An aspartate on a helix of the target, a VRR-NUC domain-containing protein, sat where two heavy-chain loops of the starting antibody Fv met, with a phenylalanine against it and a serine hydrogen-bonded to it.

Target sequence: MQTRRKRSLSKKTEDITECSPGTGKPLPSEHEEQCAFVSSFRKAFPGVRIIAVPNGGWRDIRTAARLKAEGVCRGVPDLFIPEWGLWIEMKRQKGGAVSDAQKDWLEYLDGIGYGAVVCCGAAEAMNAVLAWREAVKDGCLSIRLG

Starting antibody: VH: QVQLQQSDAELVKPGASVKISCKASGYPFTYFFMHWVKQKPEQGLEWIGYIEPSLGWTKYNEKFKGKATLTADKSSSTAYMQLNSLTSEDSAVYFCKMSSPGYWGQGTTLTVSS VL: DIVMTQSQKFMSTSLGNRVSVTCKASQNIYNPLAWFQQKPGQSPKTLIYSASNRASGVPDRFTGSGSGTDFTLTINNVQSEDLAEYFCQQFRQPPYTFGGGTKLEIK

A model of the two together, with the target as the first chain:
């Protein structure tokens, strides 16, 4: 007896956009990359504030409806640097994916005048920040934070 | 210094395809949306779409879906727009544009002529 | 789609005068609006972003004002090099639509 199942894979056009495909090697998780980047950032730029936005994960007592009512939104970028107006979506070096909700947030933030970048790994995030600082210093970016 | 250098003017026949390039320098190409804009004298400026070069996702103005295809090559810091099935209505100047603060390329004139 | 309307297609003025170019959005866009200057034969240049912020290197005689649906680019002390066409563009949401343009001539 043989039953055939259709594959239920999502179509490539359903906007699952990835960093480089995974290699099978154990690479740092997105969490580990974010921690490494935040640590490096604080060392490189003492006194410049960086905040993390809690984007998800279930809490033992809370429901999704309660969090949504408190203002939690799916897809908000992981990190914000207020002094430079820069939002950062952290991903693993390889195999990380950006959801439609995340793309929508990055598009919105860019349109209203913020930096909105996707970084695949802590090293890429540090490079992006360094390049962002140079662009702001040279007057290429017009973001004003007061 | 930010610079967006576009490929040279094109003269092509109806039905052909063309690929316009936009080479970026002086800023971190990978991390900024790249936009494309069409300009015709009688129709003004029209937004075609954008590409996010880090991961290559795109958004198109519905009017240009199927007409334009946007790509980016991170290693050469170059964005591309391919226009397919060209007609005389596609004759225009096409610009690439960095999202904010809105640096513009010099424009590429496309002439579709029988 | 958000329609951006520049009701004045053509304006004529003299050196030193003050002119105002208007742009009206078909719905409230709050403030992500830019103004561009395009001189004959050239690519556009960003003058104003976020309705009122001057881009780097833009003279202070260019000012942007307004929010919501009604926006104005004001050029004080018009100079000969201000001969150009002026466009607005909204960045509230895709498609990021432009106004039809206002061509400024100098007598």
């Amino acid at each position: 007896m043989q039953t055939r199942r259709k594959r239920s894979l999502s179509k490539k056009t359903e906007d699952i956009t990835e960093c480089s495909p995974g290699t099978g090697k154990p690479l740092p998780s997105e969490h580990e990359e974010q921690c490494a980047f935040v640590s490096s950032f604080r060392k490189a730029f003492p006194g410049v504030r960086i905040i993390a936005v809690p984007n998800g994960g279930w809490r033992d007592i809370r429901t999704a409806a309660r969090l949504k009512a408190e203002g939690v939104c799916r897809g908000v970028p992981d990190l914000f640097i207020p002094e430079w107006g820069l939002w950062i979506e952290m991903k693993r070096q390889k195999g990380g994916a950006v959801s439609d909700a995340q793309k929508d947030w990055l598009e919105y933030l860019d349109g209203i005048g913020y930096g909105a970048v996707v970084c695949c790994g802590a090293a890429e995030a540090m490079n992006a920040v360094l390049a962002w600082r140079e662009a702001v210093k040279d007057g290429c970016l017009s973001i004003r934070l007061g | 210094q930010v610079q967006l250098q576009q490929s040279d003017a094109e003269l092509v026949k109806p039905g052909a395809s063309v690929k316009i390039s936009c080479k970026a320098s002086g800023y971190p190409f990978t991390y900024f949306f790249m936009h494309w804009v069409k300009q015709k004298p009688e129709q003004g400026l029209e937004w075609i779409g954008y590409i996010e070069p880090s991961l290559g996702w795109t958004k198109y103005n519905e009017k240009f879906k199927g007409k334009a295809t946007l790509t980016a090559d991170k290693s050469s810091s170059t964005a591309y727009m391919q226009l397919n099935s060209l007609t005389s209505e596609d004759s225009a100047v096409y610009f690439c544009k960095m999202s904010s603060p809105g640096y513009w390329g010099q424009g590429t004139t496309l002439t579709v002529s029988s | 789609d958000i329609v951006m309307t520049q009701s004045q297609k053509f304006m004529s003025t003299s050196l030193g005068n003050r002119v105002s170019v208007t742009c009206k959005a078909s719905q409230n866009i709050y403030n992500p609006l830019a103004w561009f200057q395009q001189k004959p034969g050239q690519s556009p240049k960003t003058l104003i972003y976020s309705a009122s912020n001057r881009a780097s290197g833009v003279p202070d005689r260019f000012t942007g004002s307004g929010s919501g649906t009604d926006f104005t680019l004001t050029i004080n002390n018009v100079q000969s090099e201000d001969l150009a066409e002026y466009f607005c563009q909204q960045f509230r949401q895709p498609p990021y639509t432009f106004g039809g343009g206002t061509k400024l001539e100098i007598k």

Antibody residues carry H: or L: for the heavy or light chain, target residues have no prefix, and numbering is sequential along each chain. All structures and outcomes were model predictions, and none was checked by experiment. Each step started from the baseline, the best design up to that point.

## Step 1: H:Ser99Asn

The CDR-H3 variant H:Ser99Asn had higher predicted affinity than the starting design. Serine had hydrogen-bonded to the Asp110 side chain; asparagine bonded to its backbone instead, and H:His35 took over the side chain. The pose shifted, bringing H:Tyr27 against Ala131 and Glu134. Holding Asp110 in two ways may explain the gain, and the replacement joined the baseline.

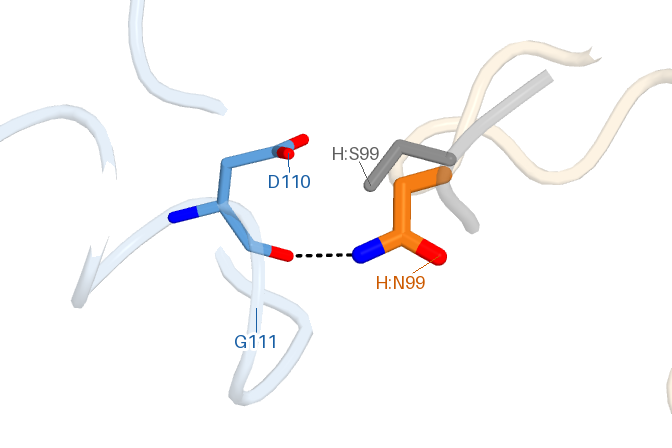
H:Ser99Asn beside Asp110 and Gly111, with the old side chain gray, the new one orange and target residues blue. The close-ups each come from a single predicted structure, whose polar contacts are dashed; the description keeps to bonds found in a majority of the models.

## Step 2: H:Ser100Ala and L:Phe91Leu

Placed in the baseline, H:Ser100Ala and L:Phe91Leu seemed unfavorable to predicted binding. Lacking a hydroxyl, alanine gave up the CDR-H3 serine's hydrogen bonds to the backbone of Gly113 and Tyr114, and the pose moved. Leucine in CDR-L3 lay against Gly111 as phenylalanine had. The serine looked like the greater loss, although neither replacement was tried alone.

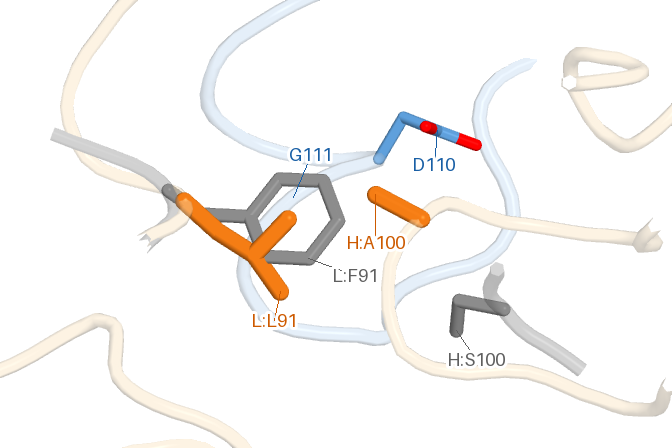
H:Ser100Ala and L:Phe91Leu near Asp110 and Gly111, with the old binder overlaid on the new pose.

## Step 3: H:Asn99Gly and H:Ser100Ala

Together, H:Asn99Gly and H:Ser100Ala weakened modelled binding. Glycine only grazed Asp110, losing asparagine's hydrogen bond. Alanine kept a main-chain bond to Asp110 but again let go of Gly113 and Tyr114. The pose shifted, and trimming two adjacent polar side chains probably left CDR-H3 less well anchored.

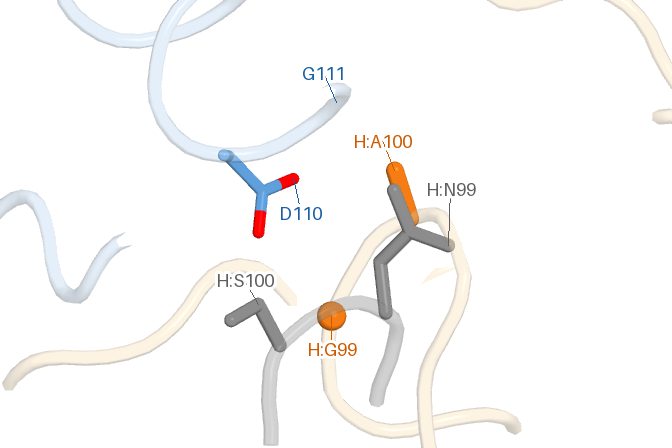
H:Asn99Gly and H:Ser100Ala near Asp110 and Gly111, with the old binder overlaid on the new pose.

## Step 4: H:Asn99Glu and L:Tyr49Pro

Per the model, H:Asn99Glu with L:Tyr49Pro probably impaired recognition severely. Glutamate rested against Asp110 without asparagine's hydrogen bond, bringing like charges together. The framework tyrosine had covered Leu141 and Ser142 and bonded to the Ser142 backbone, whereas proline merely brushed Ile143. Repulsion, lost contact or both could have been responsible.

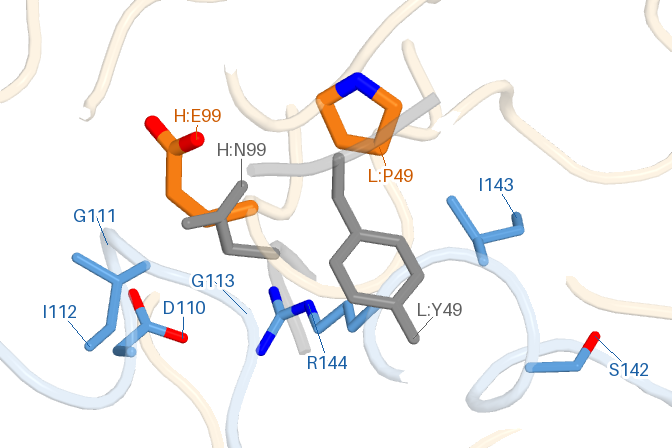
H:Asn99Glu and L:Tyr49Pro with Asp110 to Gly113 and Ser142 to Arg144.

## Step 5: H:Phe33Ser and H:Ser54Gln

The variant with H:Phe33Ser and H:Ser54Gln had far lower predicted affinity than the baseline. The CDR-H1 phenylalanine had spanned Leu106, Glu107 and Asp110 on one helix face; serine found no lasting contact. In CDR-H2, glutamine preserved the hydrogen bond to the Val118 backbone and added one to Glu124, making the missing ring the likelier cause.

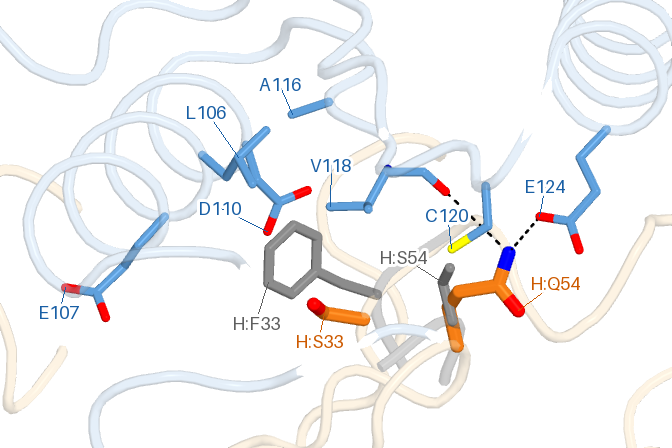
H:Phe33Ser and H:Ser54Gln among Leu106, Glu107, Asp110, Val118 and Glu124.

## Step 6: H:Pro28Leu

H:Pro28Leu seemed inconsequential for predicted binding. Proline and leucine both made only glancing contact with Ala131, suggesting that this CDR-H1 position was too peripheral for a larger hydrophobic side chain to help. A tie did not change the baseline, so proline stayed.

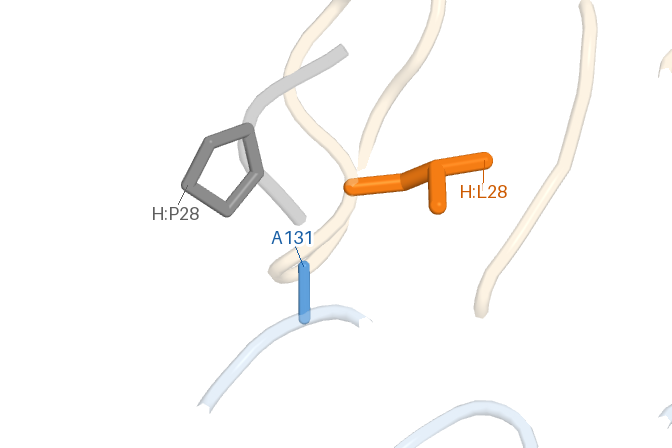
H:Pro28Leu near Ala131, with the old binder overlaid on the new pose.

## Step 7: H:Ser100Val and L:Arg92Tyr

H:Ser100Val with L:Arg92Tyr had no clear effect on computed binding. Valine lost serine's hydrogen bonds but nestled against Gly113, Tyr114, Gly115 and Trp132, so packing that alanine had not supplied may have compensated. In CDR-L3, arginine had scarcely reached Tyr108, and tyrosine made no stable contact.

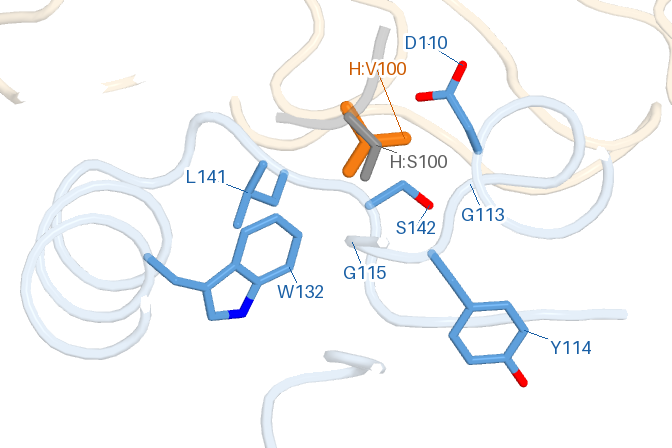
H:Ser100Val with Asp110, Gly113, Tyr114, Gly115 and Trp132.

## Step 8: H:Phe33Tyr and H:Tyr103Trp

According to the model, H:Phe33Tyr with H:Tyr103Trp probably made recognition much poorer. Tyrosine touched the same Leu106, Glu107 and Asp110 as phenylalanine. Tryptophan in CDR-H3 kept contact with Ala135 but lost Cys140, and the bond from H:Ser54 to Val118 disappeared. These modest differences did not fully explain so large a drop.

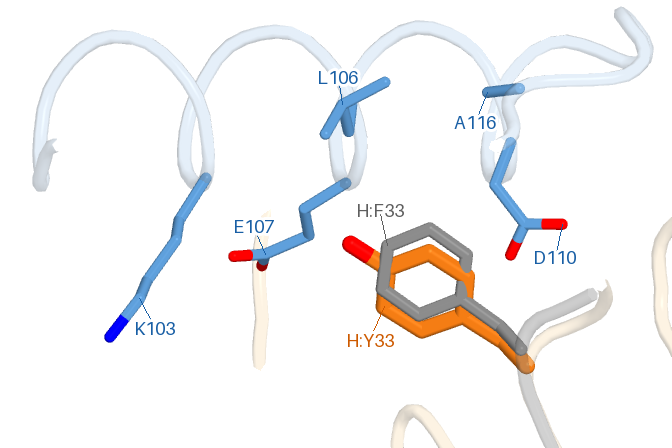
H:Phe33Tyr with Lys103, Leu106, Glu107, Asp110 and Ala116.

## Step 9: H:Phe33Asp and L:Arg92Ser

With H:Phe33Asp and L:Arg92Ser, predicted affinity fell far below the baseline. The model could not place this antibody reliably, so its contacts were unknown. Arginine had hardly engaged Tyr108, whereas exchanging a well-packed ring for a negative charge near Glu107 and Asp110 was plausibly disruptive.

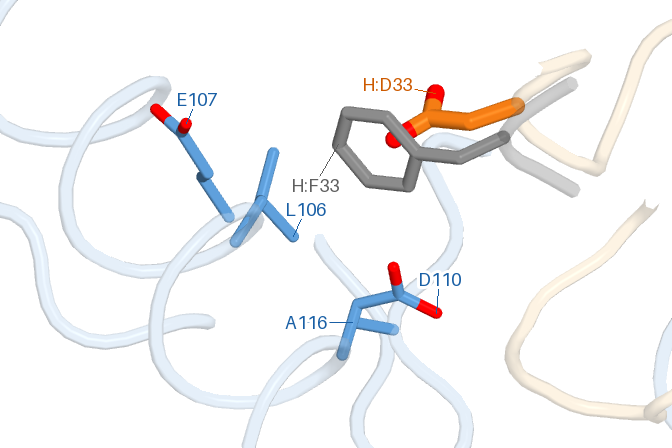
H:Phe33Asp with Leu106, Glu107, Asp110 and Ala116.

## Step 10: H:Trp57Asp

Introduced alone, H:Trp57Asp appeared highly unfavorable to modelled binding. The CDR-H2 tryptophan had covered Val98, Lys103, Leu106 and Val118. Aspartate reached only Lys103, forming a salt bridge, and H:Tyr50 lost its hydrogen bond to Glu107. A charge pair apparently could not repay the loss of a broad ring on this largely hydrophobic patch.

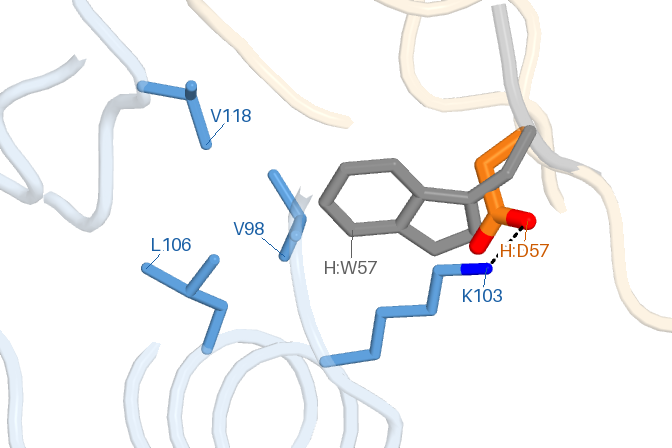
H:Trp57Asp with Val98, Lys103, Leu106 and Val118.

## Step 11: H:Ser100Thr

H:Ser100Thr left predicted binding about the same. Despite its hydroxyl, threonine did not reproduce serine's hydrogen bonds and instead leaned on Gly113, Tyr114 and Trp132, much like valine. Elsewhere, H:Gly102 gained a backbone bond with Cys140, while L:Arg54 approached the similarly charged Arg144. Gains and losses may have cancelled out.

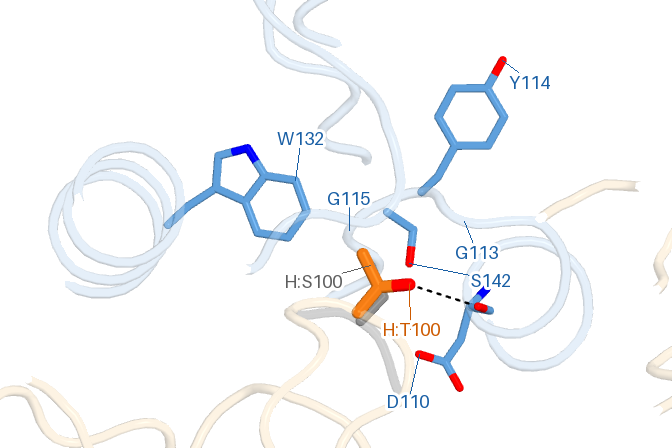
H:Ser100Thr with Asp110, Gly113, Tyr114 and Trp132.

## Step 12: H:Ser54Asn and H:Gly102Tyr

Per the model, H:Ser54Asn with H:Gly102Tyr probably enhanced recognition. Asparagine retained the hydrogen bond to the Val118 backbone and added one to Glu124. In CDR-H3, where glycine had only skimmed Cys140, tyrosine lay against Cys140 and Leu141, bonded to the Gly139 backbone and paired its main chain with that of Cys140. Either replacement could have contributed, and both entered the baseline.

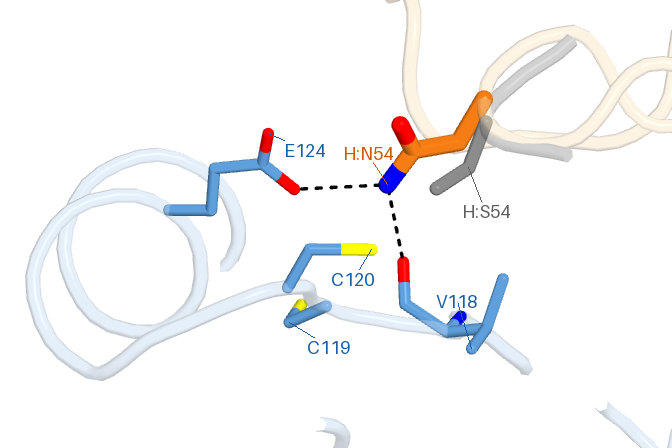
H:Ser54Asn with Val118, Cys119, Cys120 and Glu124.

## Step 13: H:Asn54Met and H:Tyr102Gly

The variant carrying H:Asn54Met and H:Tyr102Gly had much lower computed affinity than the new baseline. Methionine touched Cys120 and Glu124 but made neither of asparagine's hydrogen bonds, and the salt bridge from H:Lys74 to Glu124 vanished. Glycine surrendered tyrosine's hold on Gly139 to Leu141. Two patches suffered at once, so their shares could not be separated.

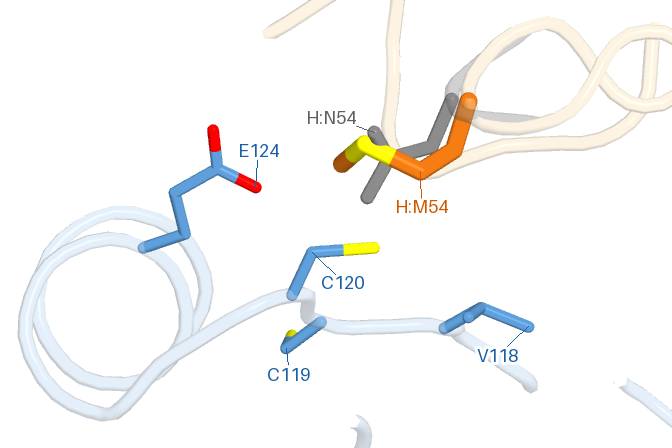
H:Asn54Met with Val118, Cys119, Cys120 and Glu124.

## Step 14: H:Tyr27Trp and L:Ser50Thr

In the baseline, H:Tyr27Trp and L:Ser50Thr seemed to matter little for predicted binding. Tryptophan in CDR-H1 stayed against Ala131 and Glu134 but lost Leu130. Threonine in CDR-L2 dropped serine's hydrogen bond to the Ser142 backbone and only brushed Ile112 and Ser142. Neither lost contact appeared essential.

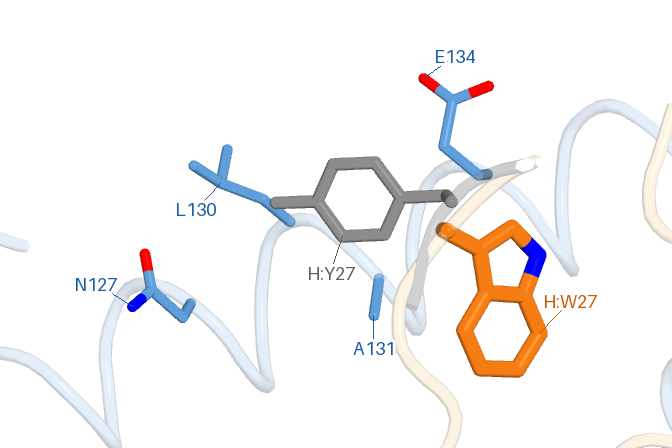
H:Tyr27Trp with Asn127, Leu130, Ala131 and Glu134.

## Step 15: H:Tyr103Val

H:Tyr103Val weakened predicted binding. The CDR-H3 tyrosine had hydrogen-bonded to Asp138 and rested on Cys140, whereas valine made no persistent contact. Bonds around H:Asn99 also rearranged. Valine presumably lacked both the reach and the polar tip that suited this spot.

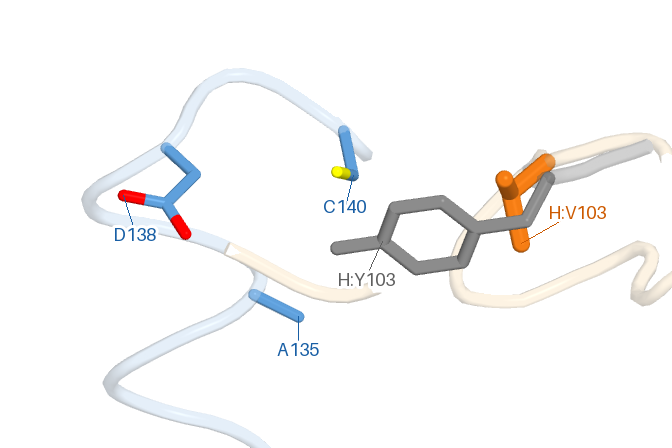
H:Tyr103Val with Ala135, Asp138 and Cys140.

## Step 16: H:Asn54Gln

In the model, H:Asn54Gln probably left recognition intact. Glutamine, one methylene longer, rested against Val118 without asparagine's hydrogen bonds to Val118 and Glu124. Those bonds therefore seemed dispensable, suggesting, without proving, that H:Tyr102 mattered more in steps 12 and 13. Asparagine was retained.

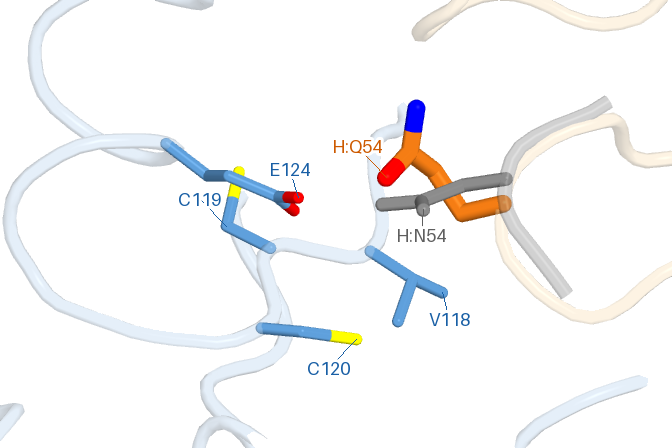
H:Asn54Gln with Val118, Cys119, Cys120 and Glu124.

## Step 17: H:Tyr27Val

Variant H:Tyr27Val had predicted affinity similar to the baseline and was not adopted. Like tryptophan, valine kept contact with Ala131 and Glu134 while giving up Leu130. This helix surface apparently accepted hydrophobic side chains of quite different sizes, with no need for a ring.

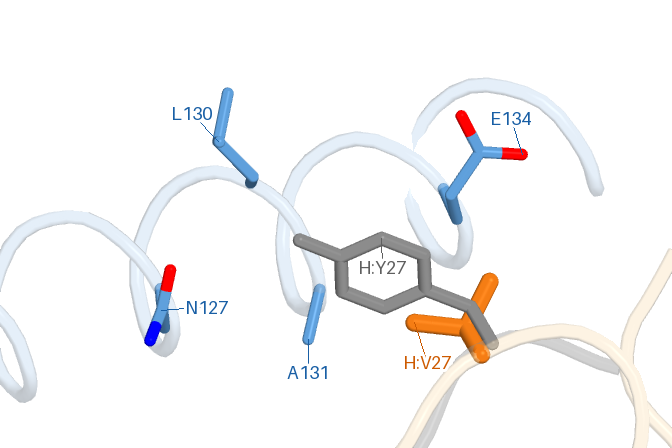
H:Tyr27Val with Asn127, Leu130, Ala131 and Glu134.

## The resulting design

The best design combined H:Ser99Asn from step 1 with H:Ser54Asn and H:Gly102Tyr from step 12. It was predicted to bind far better than the start, and its interface was modelled with confidence.

Final antibody: VH: QVQLQQSDAELVKPGASVKISCKASGYPFTYFFMHWVKQKPEQGLEWIGYIEPNLGWTKYNEKFKGKATLTADKSSSTAYMQLNSLTSEDSAVYFCKMNSPYYWGQGTTLTVSS VL: DIVMTQSQKFMSTSLGNRVSVTCKASQNIYNPLAWFQQKPGQSPKTLIYSASNRASGVPDRFTGSGSGTDFTLTINNVQSEDLAEYFCQQFRQPPYTFGGGTKLEIK

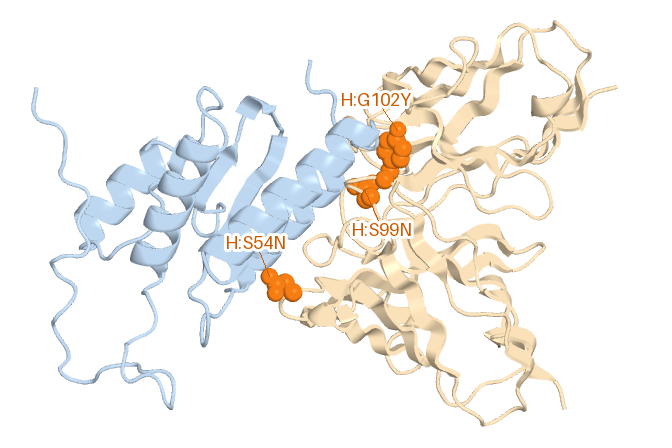
The final complex, with the target pale blue, the binder pale orange and side chains that differ from the start as orange spheres.

Against this target, the predictions favored aromatic cover around Leu106, most clearly from H:Trp57 and probably from H:Phe33, which was only ever replaced alongside another residue. Near Asp110 they favored a neutral hydrogen-bonding side chain, H:Asn99, followed at H:100 by one able to engage Gly113 and Tyr114, whether serine, threonine or valine. Around Cys140 they favored H:Tyr103 and probably H:Tyr102. Either amide served at H:54, and H:27 and H:28 tolerated the replacements tried.

The predictions argued against aspartate at H:57 and valine at H:103. On the weaker evidence of paired replacements, they also discouraged acidic side chains facing Glu107 or Asp110, serine or even tyrosine at H:33, alanine at H:100 and proline at L:49.